What a nanobody needs against Ribonuclease VapC: a walk through one design run

The target is Ribonuclease VapC from Nitrospirales, and the sequence used may be one domain of it: MNRPFLIDSDVLIDYLKGFDLACDLMETHIDRIGLSVITIAEIRAGIKGREEEQAFEQFLSAIPHYDVTRTIAEMGGDWVRQFGRSHGVEIPDALIAATAATHNLELKTLNTKHYPMIKDLAQAYQKS
The binder is a nanobody, numbered straight along the chain, and it began as: EVQLVESGGGLVQAGGSLRLSCVASGITVRRSMLAWYRQPPGNERDWVATIQPLIKAYADSVKGRFTVSRDNAKNTLYLQMNSLEPEDTATYYCWDKYRDIWGQGTLVTVSS

Structure prediction before any mutation:
């Protein structure tokens, strides 16, 4: 079985705007996509109206979510200690990376520089 | 130029069914974030349904009775309305969320 995907906020936002490459990624791999609760929080913080709120809630009911456990929190915190000064790694990204590591997920993001703890991470797609 | 043109409205008795169409030009419906809204007489526009590439979302008042869909070959968005009630009487609009473009609307009247 192929590794499930963990969709980062930037990719999910592109999907919600109808950007073709993000839609291709998510449609092609519908059975593999999931979200960190950190990403859910980031999207909810930007919701502006009832249509967005209802549509997002119904979207969430269709896909897996991954909670931040104590183990994930500890791993993420350790990575902020290791990479915070050198790479600007902050708690939200570190928790997403720790979620991906803990559940053996393939992170899909455009901000690869925020994830130095993930070796050989390529951008999910190229926006020109 | 993006255009959305609704059709299929009309008079229907309560309990009946009706299918609305929204033909798009200047965009493809396949990947668009499209929605149906309705404006009851003398009231504000209310959200009805949204279609996204992966999901369909519905207002509570229409859930289970209305179905949004698309036909990519005809570049057309549909709203199938079943078990119609007099409270569904409204002008129905399709909307391109990203571009904030509205159609001109099609009137649906549900009589008791």
């Amino acid at each position: 079985m192929n590794r499930p995907f963990l969709i980062d906020s930037d990719v999910l936002i592109d999907y919600l705007k109808g950007f073709d490459l993000a839609c291709d990624l998510m449609e092609t791999h519908i059975d593999r996509i999931g979200l960190s609760v950190i990403t859910i929080a980031e999207i909810r913080a930007g919701i502006k109206g009832r249509e967005e709120e209802q549509a997002f809630e119904q979207f969430l009911s269709a896909i897996p979510h991954y909670d931040v456990t104590r183990t994930i929190a500890e791993m993420g915190g350790d990575w902020v200690r290791q990479f915070g000064r050198s790479h600007g790694v902050e708690i939200p990204d570190a928790l997403i990376a720790a979620t991906a590591a803990t559940h053996n997920l393939e992170l899909k993001t455009l901000n690869t520089k925020h994830y130095p703890m993930i070796k050989d991470l390529a951008q999910a797609y190229q926006k020109s | 130029e993006v255009q959305l043109v609704e059709s299929g409205g009309g008079l229907v008795q309560a309990g009946g069914s009706l299918r609305l169409s929204c033909v798009a030009s200047g965009i493809t419906v396949r990947r668009s974030m499209l929605a149906w809204y309705r404006q009851p007489p003398g009231n504000e526009r209310d959200w009805v349904a949204t279609i996204q590439p992966l999901i369909k979302a519905y207002a509570d008042s229409v859930k289970g009775r209305f179905t949004v869909s698309r036909d990519n070959a005809k570049n057309t968005l549909y709203l199938q309305m079943n078990s119609l009630e007099p409270e569904d009487t409204a002008t129905y609009y399709c909307w391109d969320k990203y571009r904030d473009i509205w159609g001109q609307g099609t009137l649906v009247t549900v009589s008791s």
Everything said here about structure and binding was computed by models; none of it was measured in a laboratory.

The first step joined R30Y + Y98F. In the starting design, R30, in CDR1, made a salt bridge with the target's E27, while Y98, in CDR3, packed against the target's K17. The pair was predicted to destabilize the complex by a wide margin, so the starting design remained the incumbent. The model could not place the variant reliably, so there are no new contacts to read. A likely factor is that tyrosine has no charge to offer E27, though Y98F changed at the same time and the two were not separated.

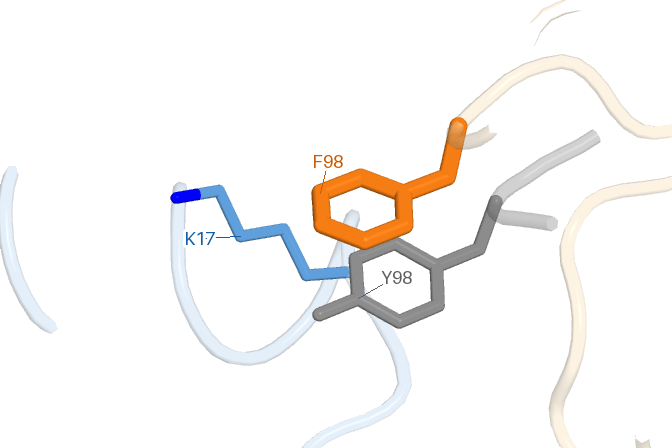
Close-up of Y98F near the target's K17, with the old side chain in gray, the new one in orange and the target's residues in blue. The close-ups each come from a single predicted structure, whose polar contacts are dashed; the description keeps to bonds found in a majority of the models.

The next step was R31K + T50N. R31, in CDR1, was busy: salt bridges with the target's D20, D24 and E27, a side-chain hydrogen bond to the backbone of D20, and packing on C23. T50, in CDR2, hydrogen-bonded to E51 and packed on it. Predicted affinity fell sharply, and the incumbent stayed. Again no trustworthy placement came out. Lysine keeps the positive charge of arginine and asparagine is still polar, so the contacts alone don't explain the size of the drop.

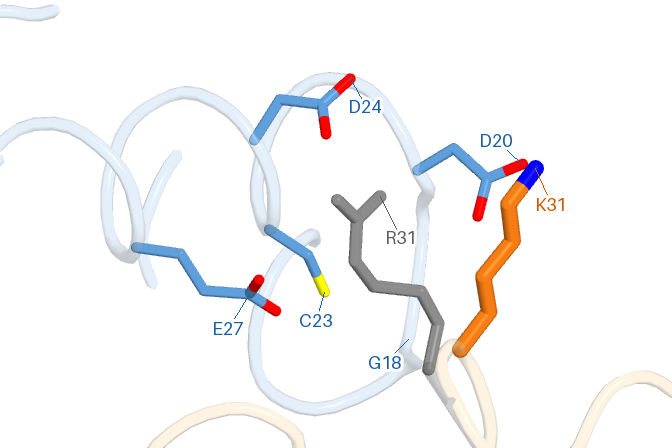
Close-up of R31K, laid onto the earlier design's pose, with the target's G18, D20, C23, D24 and E27.

Then came Y58F + Y98W. Y58, at the end of CDR2, gave a hydrogen bond from its backbone to the target's Q58, and Y98 still packed on K17. The variant scored far below the incumbent in the prediction and was dropped. Its interface could not be modelled with confidence. Phenylalanine has a backbone too, so Y58F need not have cost that hydrogen bond; the extra bulk of tryptophan beside K17 is one possible problem, but the pairing leaves it open.

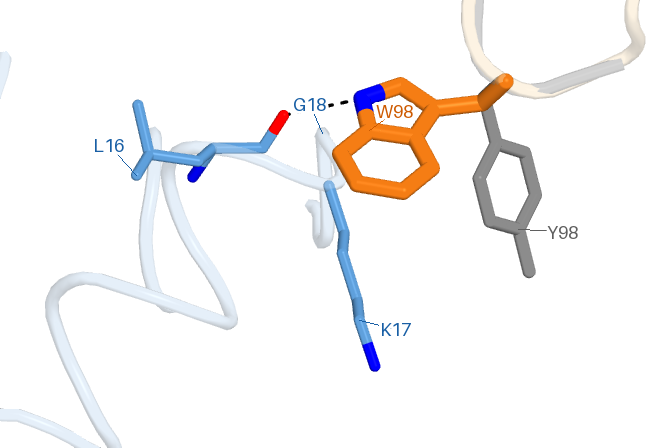
Close-up of Y98W with the target's L16, K17 and G18.

The fourth step paired Q52V + K97H. Q52, in CDR2, hydrogen-bonded to the target's Y15. K97, in CDR3, formed a salt bridge with E51 and packed on E52. This one was expected to be a much weaker binder, and the incumbent was kept. The model gave no dependable view of the new side chains. Histidine is mostly uncharged at neutral pH, so a weakened attraction to the two glutamates is a plausible cause, alongside the polar group lost with Q52V.

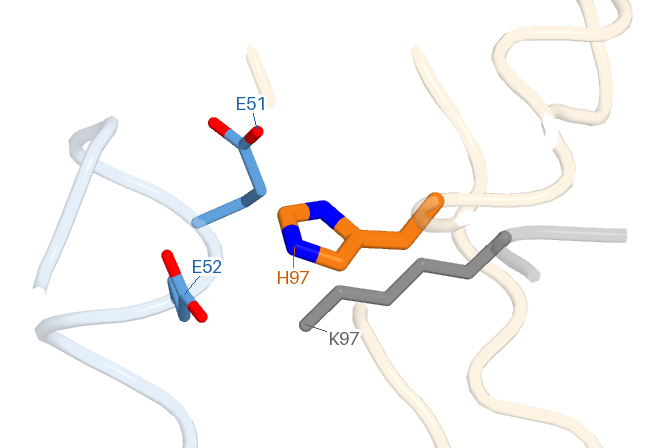
Close-up of K97H with the target's E51 and E52.

Next, two neighbors in CDR2 changed together: P53V + L54R. P53 packed on the target's Y15, C23 and E27. L54 sat deeper among greasy residues, packing on Y15, M26, E27 and I30, with a backbone hydrogen bond to Y15. The pair came out far behind in the prediction, and the starting design held its place. Where the new residues would settle was unclear. Putting arginine's charge beside M26 and I30 probably hurt, even with E27 close by, but P53V may share the blame.

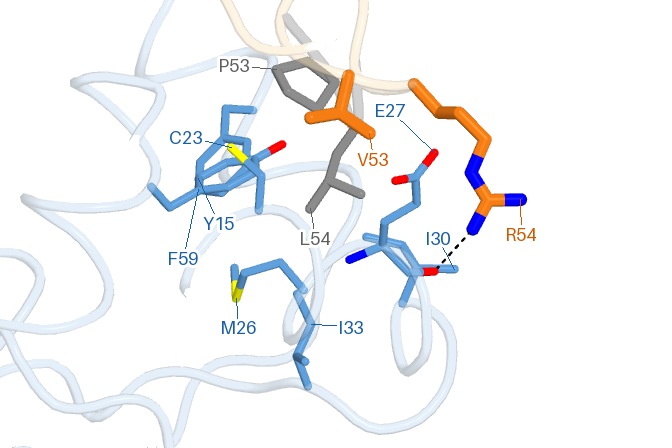
Close-up of L54R and P53V with the target's Y15, C23, M26, E27, I30, I33 and F59.

The sixth step was T50R + L54Y. T50 was the residue bonded to E51, and L54 filled the greasy patch just described. The complex was predicted to be strongly destabilized, and nothing was carried forward. No believable pose emerged. Both new side chains are much larger than the old ones, so crowding is a reasonable guess, although the prediction cannot say at which position.

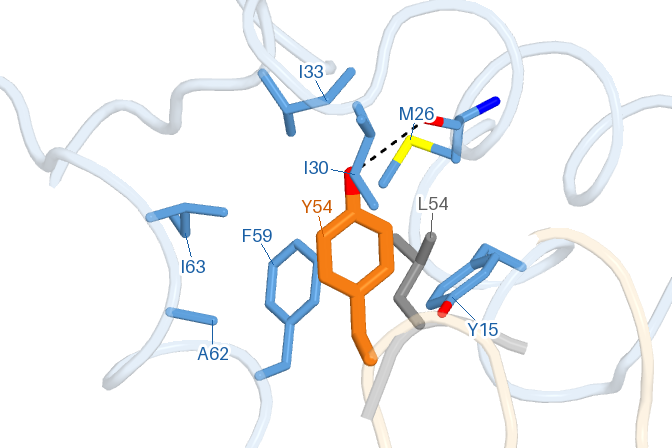
Close-up of L54Y with the target's Y15, M26, I30, I33, F59, A62 and I63.

The same two positions were edited again, as T50Q + L54K, against the same contacts: T50 with E51, and L54 with Y15, M26, E27 and I30. Predicted affinity fell by a large amount, and the incumbent survived. The placement was once more too uncertain to interpret. Lysine, like arginine, carries a charge that suits a greasy surface poorly, which is the likeliest reading, with T50Q as an untested partner.

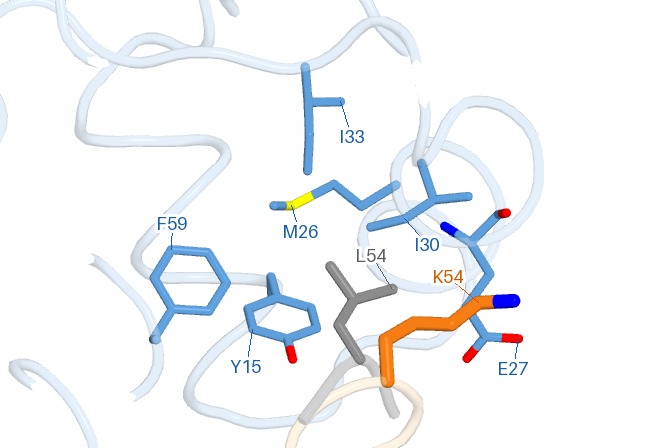
Close-up of L54K, laid onto the earlier design's pose, with the target's Y15, M26, E27, I30, I33 and F59.

Step eight was Q52M + L54M. Q52 held its hydrogen bond to Y15, and L54 its packing against the greasy patch. The variant was expected to bind far more weakly than the incumbent, which stayed unchanged. There was no clear pose to compare. Methionine is as greasy as leucine, so polarity cannot be the trouble at 54; at 52, methionine gives up the polar group that reached Y15, and that may matter more.

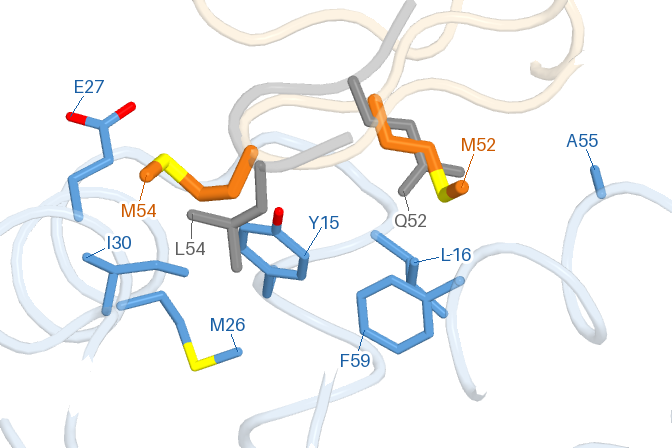
Close-up of L54M and Q52M with the target's Y15, L16, M26, E27, I30, A55 and F59.

Step nine took S32K + Y98G. S32, in CDR1, had no steady contact with the target, and Y98 packed on K17. This pair scored far above the incumbent in the prediction and was carried forward as the new one. K32 now packed on the target's D20, while G98 made only slight contact with K17 and G18. Elsewhere, M33 added packing on G18, W47 on A55 and Q52 on Y15, while R31 lost its contacts with D20 and C23. A positive lysine beside a negative aspartate is a sensible source of some of the gain, but the share due to Y98G is unknown.

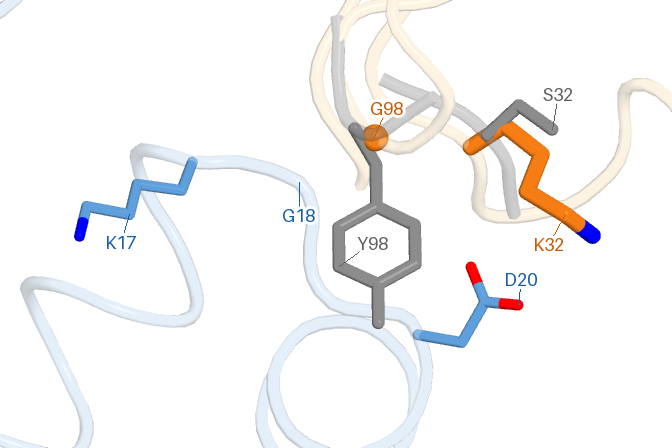
Close-up of Y98G and S32K, with the old binder laid onto the new pose and the target's K17, G18 and D20.

From that new incumbent, the next step was M33A + T50S. M33, in CDR1, packed on Y15, L16 and G18. T50 no longer had a steady contact with the target in this pose. The edited design came out ahead in the prediction, a clear gain though not described as a large one, and it became the incumbent. A33 was left with faint contact to G18 and C23, while S50 hydrogen-bonded to E51. Nearby, W47 packed on R50 instead of A55, the side chain of Q52 switched its hydrogen bond to the backbone of Y15, and the backbone of P53 gained one to Y15. R31 lost its salt bridge with E27. The small, polar serine meeting E51 is the most direct explanation, though M33A came with it.

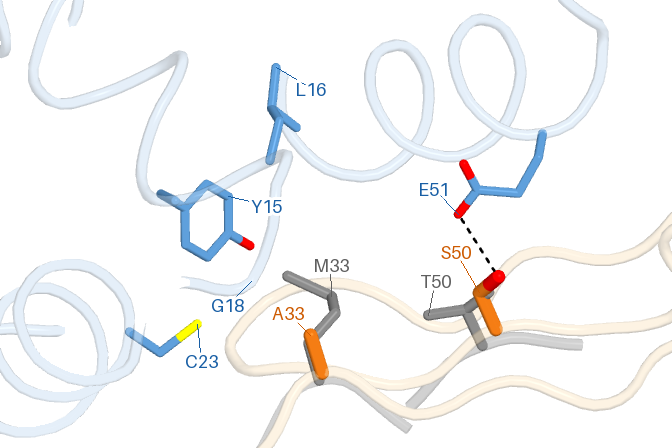
Close-up of M33A and T50S with the target's Y15, L16, G18, C23 and E51.

Step eleven was P53V + G98R. P53 now had its backbone hydrogen bond to Y15 and packed on Y15, C23, M26 and E27; G98 grazed K17 and G18. The variant was predicted to destabilize the complex severely, so both edits were discarded. This time the contacts were visible. V53 kept only E27, while R98 packed on G18 and F19. R30 also gained a salt bridge with E27, and the backbone of L54 a hydrogen bond to Y15. Those additions evidently did not make up the difference, and the contacts lost at 53 are the likeliest reason.

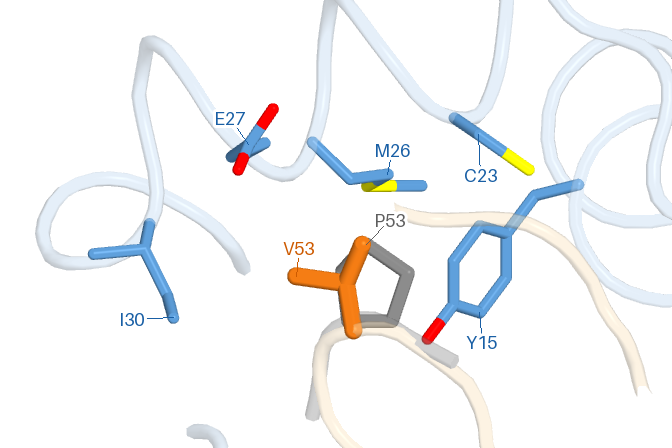
Close-up of P53V with the target's Y15, C23, M26, E27 and I30.

Then L54I + R99K. In the incumbent, L54 packed on the target's I30, I33, F59 and I63, and R99, in CDR3, made a salt bridge with D20. Predicted affinity dropped steeply, and the incumbent was retained. The whole binder shifted in the model. I54 touched E27 instead of the greasy patch, and K99 had no steady contact. R31 regained D20 and C23, but K32 lost D20, W47 lost R50 and Q52 lost its bond to the backbone of Y15. Leucine and isoleucine are equally greasy, so the difference may lie in shape, or in R99K; the shift blurs the two.

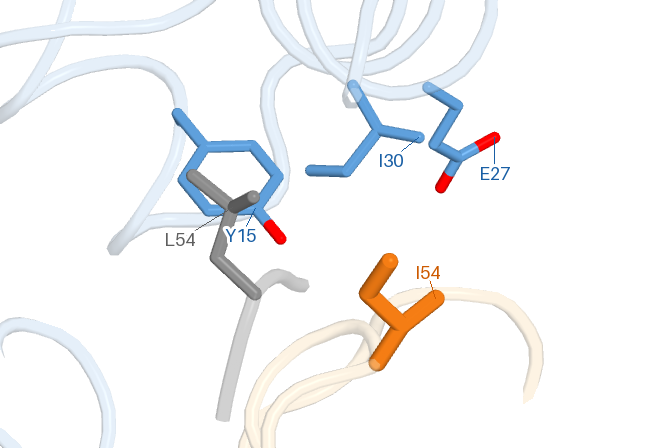
Close-up of L54I, with the old binder laid onto the new pose and the target's Y15, E27 and I30.

Step thirteen was Q52E + K56Q. Q52 packed on Y15 and hydrogen-bonded to its backbone, while K56, also in CDR2, made only passing contact with Q58. The pair scored far below the incumbent in the prediction, and neither edit was kept. The model did not settle on a pose. Glutamate would bring a negative charge into the neighborhood of the target's own E51, so repulsion is a fair inference.

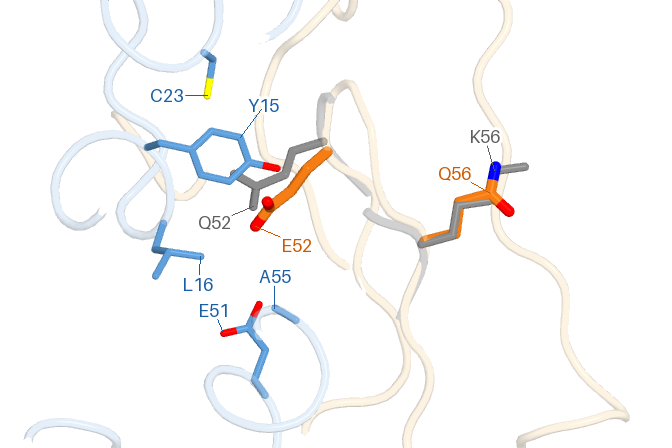
Close-up of Q52E and K56Q, laid onto the earlier design's pose, with the target's Y15, L16, C23, E51 and A55.

The next step was K32R + P53F. K32 packed on D20, and P53 held Y15, C23, M26 and E27 as before. It was expected to be a far weaker binder, and the incumbent stood. No firm placement was found. Arginine keeps the positive charge at 32, so the more suspect change is the bulky phenylalanine in place of compact proline, though the pair was never split.

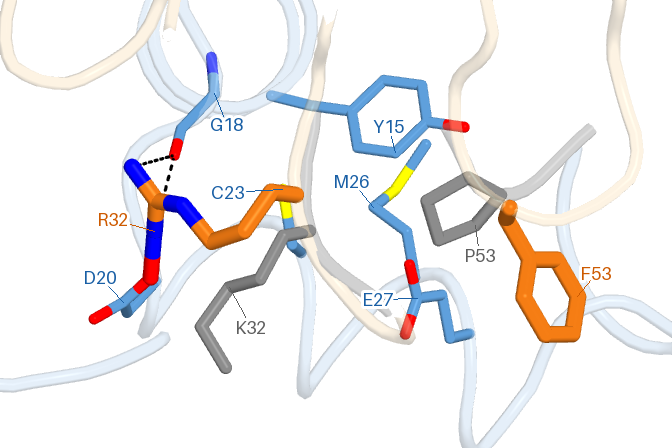
Close-up of P53F and K32R with the target's Y15, G18, D20, C23, M26 and E27.

Step fifteen joined K56N + K97S. K56 had its slight touch on Q58. K97 did much more: a salt bridge with E51, a side-chain hydrogen bond to the backbone of L16, and packing on K17. The complex was predicted to be greatly destabilized, and the edits were not carried forward. The new interface could not be resolved. Serine has no charge with which to answer E51, which probably accounts for much of the loss.

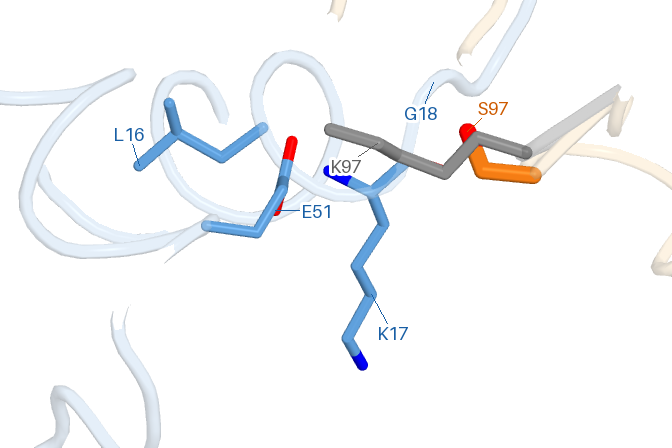
Close-up of K97S, laid onto the earlier design's pose, with the target's L16, K17, G18 and E51.

Step sixteen was R31A + Q52Y. R31 made a salt bridge with D24 and packed on D24 and E27; Q52 packed on Y15 and hydrogen-bonded to its backbone. The variant was predicted to stabilize the complex, again by a clear rather than a large amount, and it became the incumbent. A31 kept some packing on E27. Y52 packed on Y15, L16, E51 and A55, and its side chain hydrogen-bonded to E51 and to the backbone of L16. L54 gained packing on M26, while I55 lost Y15 and F59. A large aromatic side chain with a polar end fits that mixture of greasy and polar neighbors, and probably outweighed the lost salt bridge.

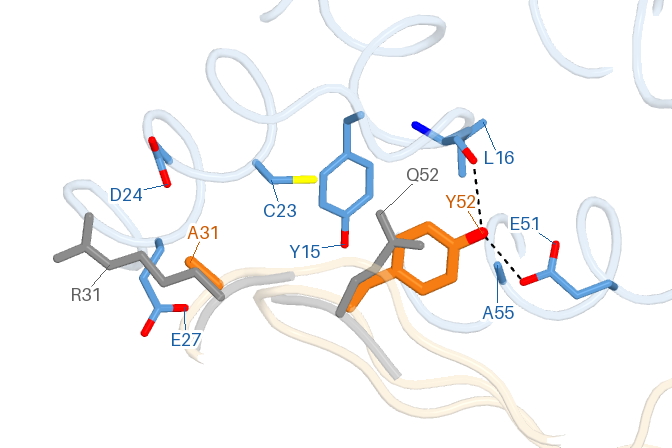
Close-up of Q52Y and R31A with the target's Y15, L16, C23, D24, E27, E51 and A55.

Then came Y52E + A57R. Y52 had the broad set of contacts just listed, and A57, in CDR2, packed on the target's Q54. Predicted affinity fell heavily, and the incumbent was kept. No reliable pose was available. Glutamate loses the aromatic ring and sets a negative charge near E51, a likely reason, while A57R also added bulk and charge of its own.

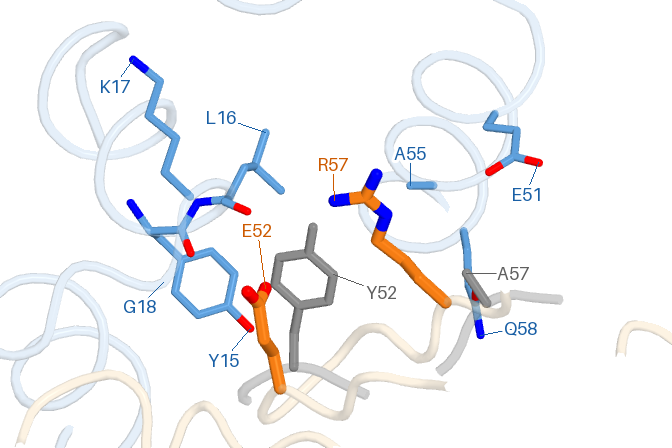
Close-up of Y52E and A57R with the target's Y15, L16, K17, G18, E51, A55 and Q58.

Step eighteen was Y52E + Y58T. Y52 had the same contacts as before, and Y58 now only brushed Q54. The pair finished far behind the incumbent in the prediction, and both edits were dropped. The model again offered no confident placement. Since Y58 had little contact to lose, the charge and lost ring at 52 are the more probable cause, but no variant tested Y52E alone.

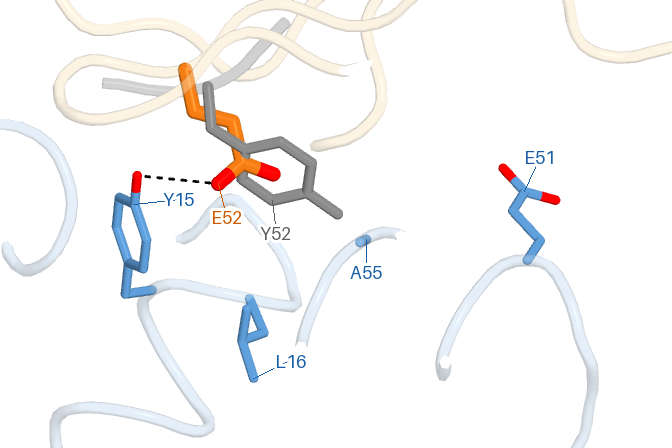
Close-up of Y52E with the target's Y15, L16, E51 and A55.

That leaves the design from step sixteen as the overall best, predicted to be a far stronger binder than the start. It carries R31A, S32K, M33A, T50S, Q52Y and Y98G: EVQLVESGGGLVQAGGSLRLSCVASGITVRAKALAWYRQPPGNERDWVASIYPLIKAYADSVKGRFTVSRDNAKNTLYLQMNSLEPEDTATYYCWDKGRDIWGQGTLVTVSS

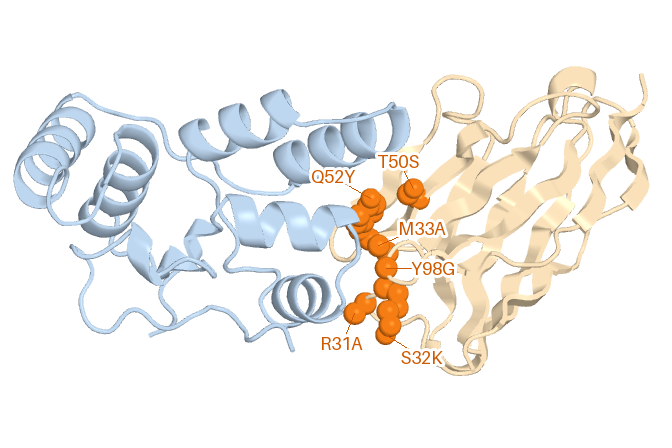
The whole final complex, with the target in pale blue, the binder in pale orange and the side chains that differ from the start as orange spheres.

So what does this target want from a binder, as far as the predictions go? The center of the modelled interface is CDR2. At 52, they favor a large aromatic residue with a polar end: Y52 reaches Y15, L16, E51 and A55. Valine, methionine and glutamate all appeared in pairs that fared far worse, and glutamate did so three times, with three different partners. At 54, keep leucine against M26, I30 and F59. Arginine, lysine, tyrosine, methionine and isoleucine all came in losing pairs, so even a greasy substitute is a risk. At 53, keep proline, which packs on Y15, C23, M26 and E27; valine, twice, and phenylalanine both belonged to pairs that lost heavily. At 50, a small hydroxyl residue suits E51, and serine was part of a gain, whereas asparagine, glutamine and arginine were not.

Around that center, the target's acidic residues call for positive charge. K97 pairs with E51, and histidine or serine there came with large predicted losses. K32 sits by D20, and R99 forms a salt bridge with it. Charge alone is no guarantee, since K32R and R99K each featured in a failed pair. Nor is it needed everywhere: alanine at 31 was part of a gain, although R31K had failed in the starting design. At 98, glycine arrived with the largest improvement, while phenylalanine, tryptophan and arginine came with losses, so the predictions favor keeping that spot small. Alanine at 33 was likewise tolerated within a better design.

Above all, avoid negative charge near E51, charge in the greasy patch around L54, and bulk at 53. Nearly every one of these lessons rests on edits made in pairs, so testing them singly would be the natural way to firm them up.